# Nanobody substitutions against a secreted Actinomycetes protein

Target, a secreted protein from Actinomycetes (possibly one domain of it): MSERTTLMCYNDNHGYGWRHVDLFVHDAEGRELNWVHWQAPADGPDVADEVTARVEPRLKRTSEWRHAVSAGGVDYWEADAAWEDE

Starting nanobody, numbered sequentially along the chain: QVKLEESGGGLVQAGRSLRLSCAASEHSSSIAAMGWFRQAPGKERESVAVIYLRSGSTSYADSVKGRFTISRDNAKKTLYLQMNSLKPEDTAVYYCAALYKPPDGYVSWGQGTQVTVSS

Predicted structure:
């Protein structure tokens, strides 16, 4: 019923040069309904906010960035998001 | 984890072309990007080309821009690297790689394929 929109961003902890921001949409059961992404010029949440504002100016982060470390040892952050207008 | 198998490497004269292939054992919905790395003797492994699977956008190392092209087939089971205008400095072991999204967030590596460019 309710969809949840989230943003995810990363550090390039291993130096691979692969940097991006993910936008996910999940249903109420946590099933992935959509996944898109765009490249980021540098690591971390501040740059993720900057690039997101440029690429999708009507998309707003609605929560603090929540930090975690992946099984592969990558620092990543997740946050809630919503579209600012219709 | 996806199993990656590279092929297409070999010995080639400078100025000529090779096409590398990377077969994936399965399609995984958790892979965010795939790409090619290379490692020459005595050097660190370096990124050569990447394709982001949800946008199709690509990025290349400066040393290969305009000469190399990364692509995927229509079935999205095979990743390619078209290498044109090869130079002796392109000599390296080339690795196919797949980056998983969190919570996994690790990279799966192929075994590598040797490319040797003679002058």

Every structure and binding effect described here is a computed prediction, and none has been measured.

## CDR2 and the floor of CDR1

Step 1 changes the nanobody's serine 59 to tyrosine, and predicted binding is weaker than for the starting design, the first baseline. Ser59 only grazes the target's Gln39. The variant cannot be placed reliably, so crowding by the larger ring is just one possible cause. The substitution is dropped.

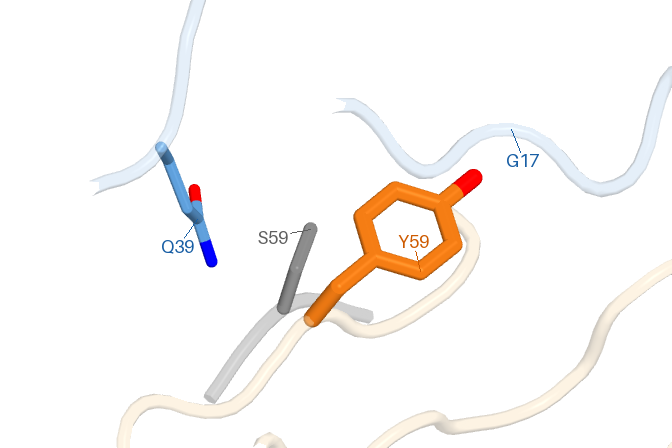
Serine 59 to tyrosine near the target's Gly17 and Gln39, with the old side chain gray, the new one orange and target residues blue. Each close-up shows one of several predicted models, with close polar atoms joined by dashes; the text goes by what most predictions agree on, which may be fewer bonds.

Step 2 pairs serine 55 to aspartate with tyrosine 106 to lysine, which is predicted to diminish binding greatly. The original residues lightly touch the target's His37 and Gly72, respectively. Such faint contacts do not explain the loss, and no dependable complex emerges. Neither change is kept.

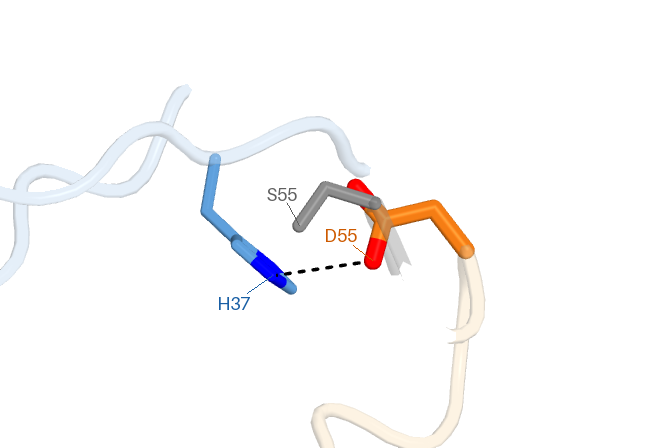
Serine 55 to aspartate beside the target's His37.

In step 3, glycine 35 to leucine gives weaker predicted binding and is set aside. Gly35 just reaches the target's Trp18, while leucine brushes its Tyr16. The nanobody's Ala33, Phe37 and Val50 all lose their hold on Trp18, suggesting that glycine leaves room the tryptophan needs.

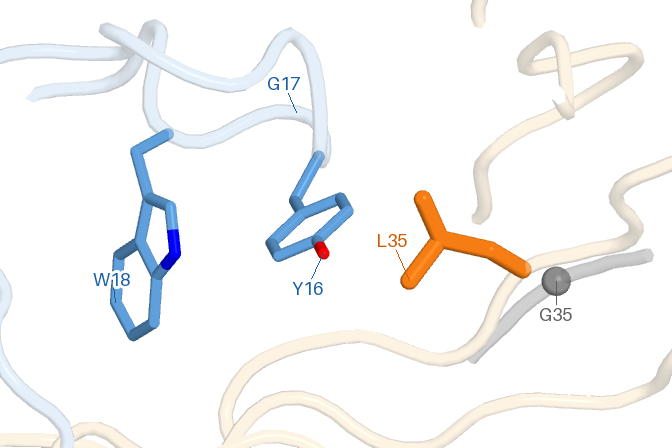
Glycine 35 to leucine with the target's Tyr16, Gly17 and Trp18.

## Contacts around the target's Glu32 and Trp35

Step 4 combines arginine 54 to alanine with alanine 98 to methionine, and predicted binding is much weaker. Arg54 forms a salt bridge with the target's Glu32, lies along residues Trp35 to His37 and makes a backbone hydrogen bond with His37. Ala98 skims the target's Trp18. The variant's position is uncertain, and either the lost charge or the added bulk could be responsible. Both are dropped.

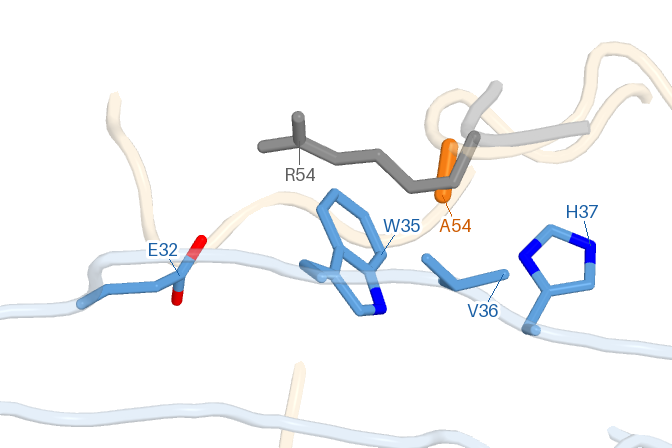
Arginine 54 to alanine with the target's Glu32, Trp35, Val36 and His37.

Lysine 101 to phenylalanine, in step 5, is predicted to diminish binding sharply and is discarded. Lysine rests against the target's Phe24 and Trp35 while its charged tip pairs with Glu32. Phenylalanine yields no trustworthy binding mode, plausibly because a neutral ring cannot replace that salt bridge.

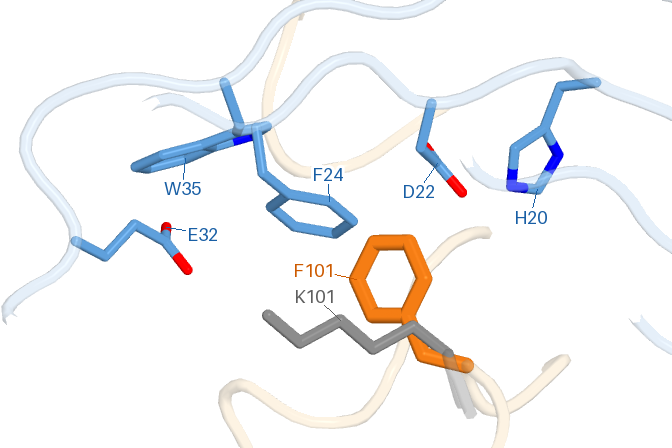
Lysine 101 to phenylalanine with the target's Phe24, Glu32 and Trp35.

Step 6 changes arginine 54 to tryptophan. Predicted binding is far weaker, with no well-defined complex, and arginine stays. Like alanine, tryptophan cannot form the salt bridge to the target's Glu32, so the baseline seems to need more than bulk here.

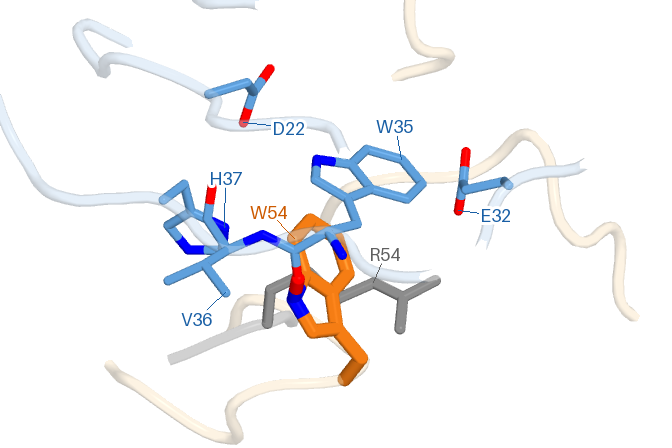
Arginine 54 to tryptophan with the target's Glu32, Trp35 and His37.

## Contacts around the target's Trp18 and His20

In step 7, tyrosine 52 to glutamate is predicted to diminish binding severely and is not retained. Tyr52 hydrogen-bonds to the backbone of the target's Arg19 and sits against His20, His37 and Gln39. Glutamate finds no reliable fit, perhaps because it trades a broad ring for a charge that is costly to bury.

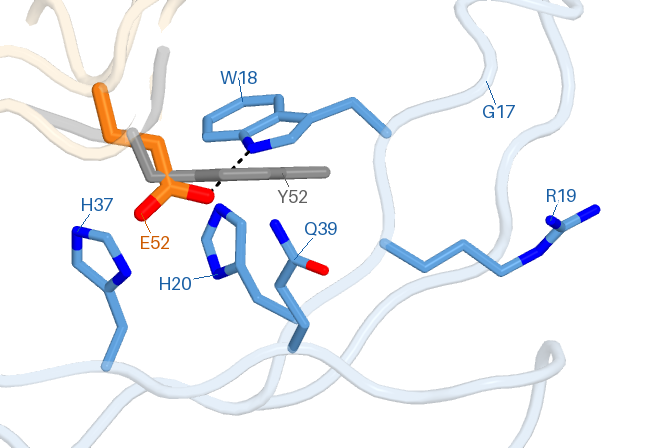
Tyrosine 52 to glutamate with the target's Arg19, His20, His37 and Gln39.

Step 8 changes leucine 99 to isoleucine, and predicted binding is much weaker. Leu99 presses against the target's Trp18, whereas the variant has no settled placement. Isoleucine is equally hydrophobic but branches closer to the backbone, so shape is the likelier problem. Leucine stays.

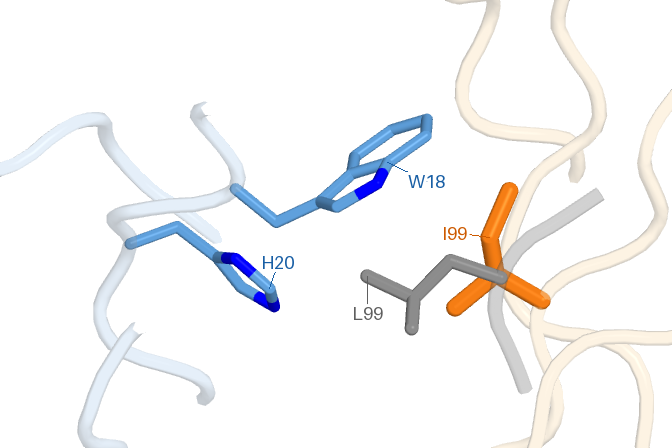
Leucine 99 to isoleucine beside the target's Trp18 and His20.

With tyrosine 52 to arginine in step 9, predicted binding is far weaker, and the baseline stands. No convincing complex replaces the tyrosine's contacts with the target's Arg19, His20, His37 and Gln39. Since both charges fare badly, the site appears to prefer a neutral ring.

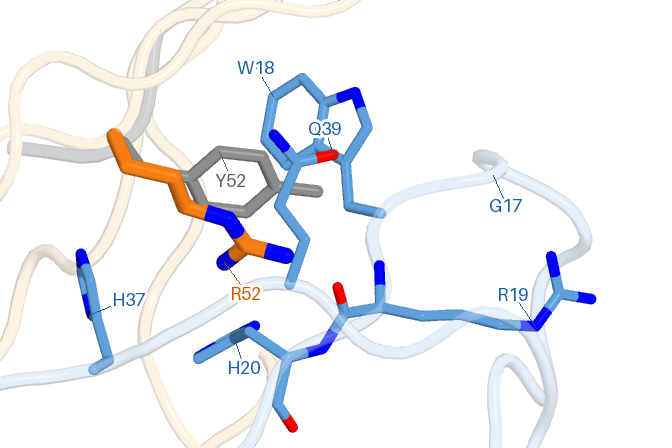
Tyrosine 52 to arginine, overlaid on the earlier design's pose, with the target's Arg19, His20, His37 and Gln39.

Step 10 combines tyrosine 52 to arginine with alanine 97 to methionine and is predicted to diminish binding greatly. Ala97 has only marginal contact with the target's Trp18, and the variant's placement is unresolved. Arg52 alone already causes a large loss, so little can be inferred about methionine. Neither is kept.

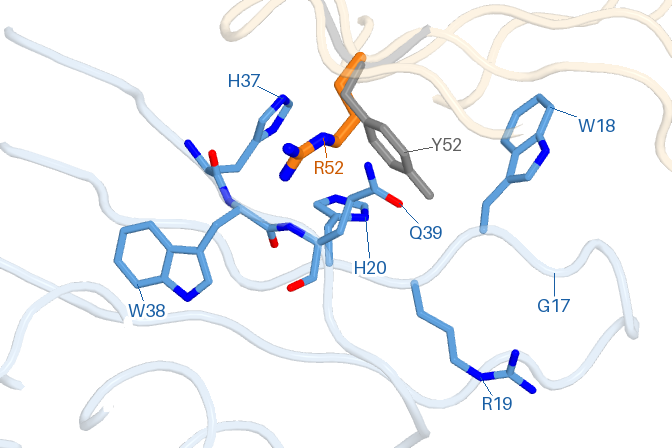
Tyrosine 52 to arginine, overlaid on the earlier design's pose, with the target's Trp18, Arg19, His20 and His37.

## The CDR loops along the target's strands

Step 11 pairs serine 29 to tyrosine with lysine 101 to arginine, and predicted binding is much stronger. This design becomes the baseline. Ser29 grazes the target's Trp35, while Tyr29 makes no lasting contact. Arg101 keeps the salt bridge to the target's Glu32 and the contact with Trp35, but leaves Phe24.

The nanobody also shifts. Its framework Ser47 now touches the target's Trp18 and hydrogen-bonds to Gln39 and, backbone to backbone, Gly17. Meanwhile, its Ala33, Phe37 and Tyr52 let go of the target's Trp18, Tyr16 and Arg19, respectively. Arginine's flat, charged tip suits a site with both an acid and an aromatic ring, but the gain cannot be assigned to either substitution alone.

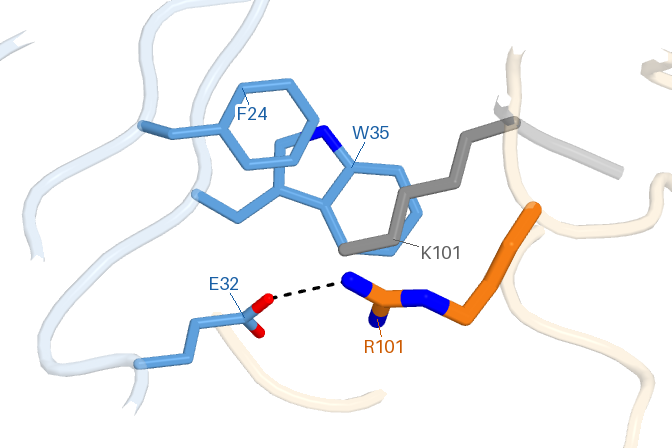
Lysine 101 to arginine with the target's Phe24, Glu32 and Trp35.

In step 12, proline 103 to glutamate together with valine 107 to isoleucine makes predicted binding far weaker. Pro103 nestles against the target's Ser70 and Tyr76, and Val107 against its Tyr16. The variant cannot be positioned with confidence. Losing proline may loosen CDR3, though the two effects are not separable, and both changes are dropped.

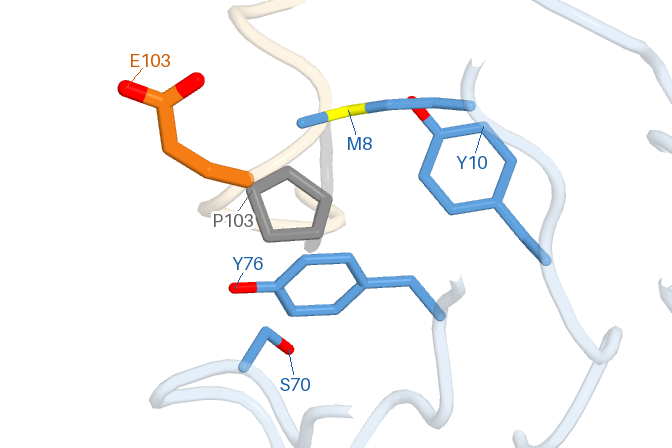
Proline 103 to glutamate with the target's Ser70 and Tyr76.

Step 13 applies tyrosine 52 to arginine to the current baseline, where it is predicted to diminish binding sharply. Tyr52 now hydrogen-bonds to the target's Asp22 and lies against Trp35, Val36 and His37. Even with that acid nearby, arginine gives no credible complex, which again suggests a need for the ring. Tyrosine stays.

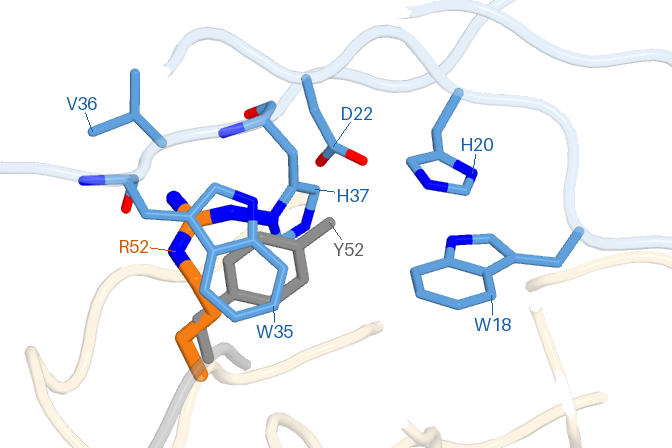
Tyrosine 52 to arginine with the target's Asp22, Trp35, Val36 and His37.

Step 14 combines leucine 53 to phenylalanine with valine 107 to threonine. Predicted binding is much weaker, and both are discarded. Leu53 has no persistent contact, and Phe53 only brushes the target's His37. Threonine keeps valine's contact with the target's Tyr16, though it is more polar. The nanobody moves, losing its Ser47 contacts while Phe37 and Tyr52 regain their starting partners. These changes do not identify which substitution is responsible.

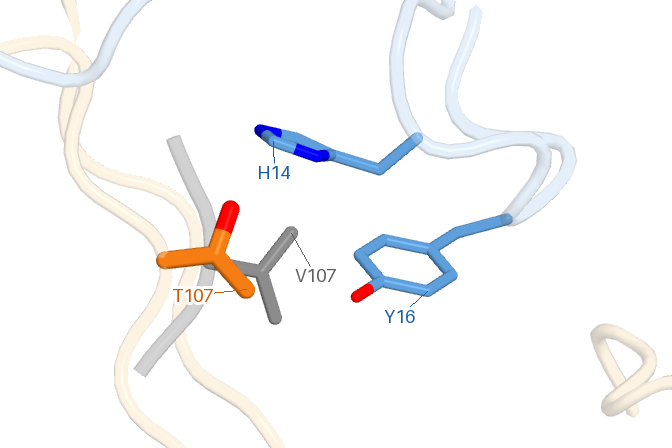
Valine 107 to threonine near the target's His14 and Tyr16, with the old binder overlaid on the new pose.

For tyrosine 52 to phenylalanine with leucine 99 to phenylalanine, in step 15, predicted binding is about unchanged, so the baseline stays. Phe52 lacks the hydroxyl that bonds to the target's Asp22 and settles against Trp18, His20, His37 and Gln39. Phe99 keeps leucine's contact with the target's Trp18 and adds His20.

The pose shifts and Ser47 disengages, but the nanobody's Ala33 and Phe37 regain the target's Trp18 and Tyr16, and Arg54 hydrogen-bonds to the backbone of the target's Trp35. The new contacts may offset those lost.

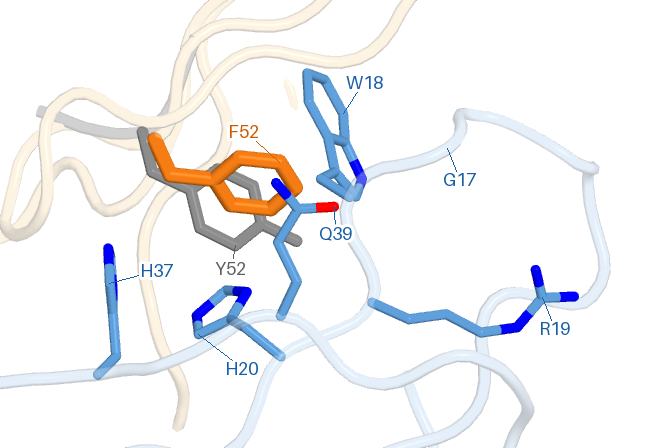
Tyrosine 52 to phenylalanine with the target's Trp18, His20, His37 and Gln39, and the old binder overlaid on the new pose.

## CDR3 from Arg101 to position 105

Step 16, glycine 105 to leucine, is predicted to boost binding and gives a new baseline. Glycine makes only glancing contact with the target's Tyr16, whereas leucine reaches its Tyr10 and Val74. The gain probably comes from covering this hydrophobic patch with a nonpolar side chain.

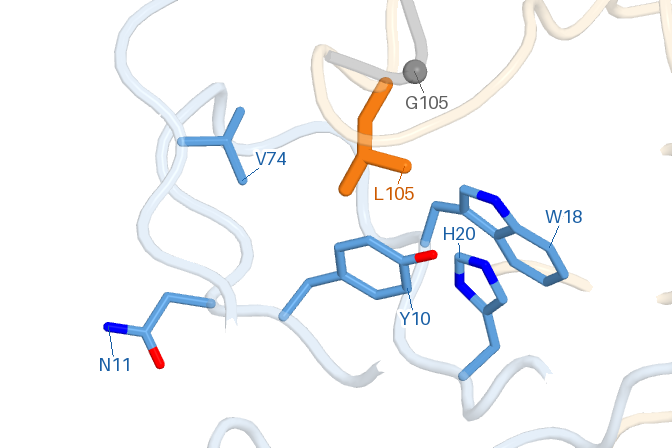
Glycine 105 to leucine with the target's Tyr10 and Val74.

In step 17, arginine 101 to serine leaves predicted binding far weaker and is dropped. Serine still touches the target's Trp35, but the salt bridge to Glu32 is gone. Together with the phenylalanine result, this points to a need for a long, positively charged side chain.

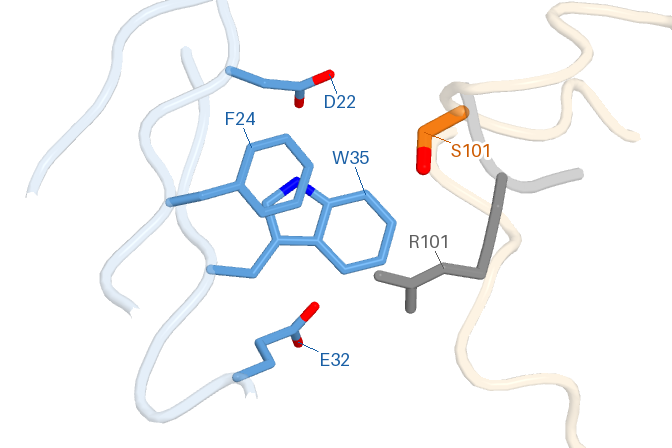
Arginine 101 to serine with the target's Glu32 and Trp35.

Step 18 changes proline 103 to threonine, which is predicted to diminish binding greatly. Proline fits against the target's Ser70 and Tyr76, while the variant has no dependable binding mode. Proline's ring likely both supplies the contact and holds the loop in shape, and it is retained.

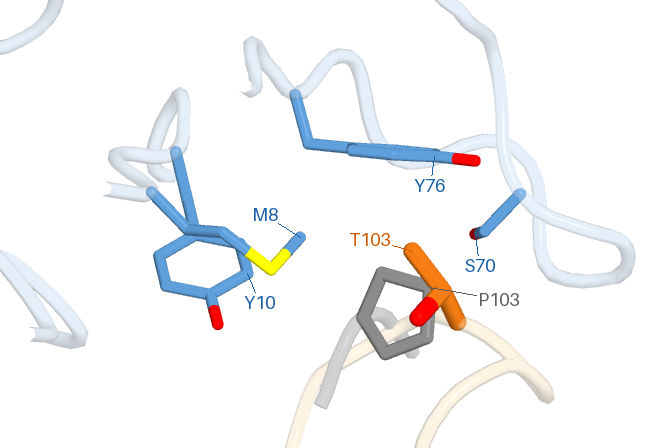
Proline 103 to threonine with the target's Ser70 and Tyr76.

## The complete interface

The best design carries serine 29 to tyrosine, lysine 101 to arginine and glycine 105 to leucine. Its predicted binding is much stronger than that of the starting design, and its interface is modelled with confidence.

Final sequence: QVKLEESGGGLVQAGRSLRLSCAASEHSYSIAAMGWFRQAPGKERESVAVIYLRSGSTSYADSVKGRFTISRDNAKKTLYLQMNSLKPEDTAVYYCAALYRPPDLYVSWGQGTQVTVSS

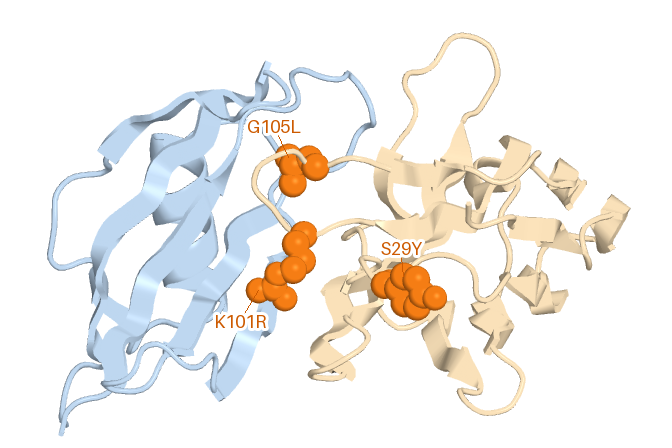
The whole final complex, with the target pale blue, the binder pale orange and side chains that differ from the start as orange spheres.

In CDR3, the predictions favor a long, positive side chain at position 101 for the target's Glu32, proline at 103 against its Ser70 and Tyr76, and leucine at 105 over its Tyr10 and Val74. The nanobody's Pro102 and Asp104 add nonpolar contacts and hydrogen bonds, though neither is varied.

In CDR2, they favor an aromatic ring at 52, with serines 55, 57 and 59 hydrogen-bonding along the target's strand from Trp35 to Gln39. Arg54 appears important in the starting pose but is not among the final design's main contacts. The nanobody's Phe37, Ser47 and Val50 cradle the target's Trp18, for which Gly35 seems to leave room, while its Val107 and Trp109 cover the target's Tyr16.

The predictions argue against a charge at nanobody position 52, a neutral residue at 101 and replacing Pro103. On the starting design, they also disfavor bulk at 35 or 59, tryptophan at 54 and isoleucine at 99.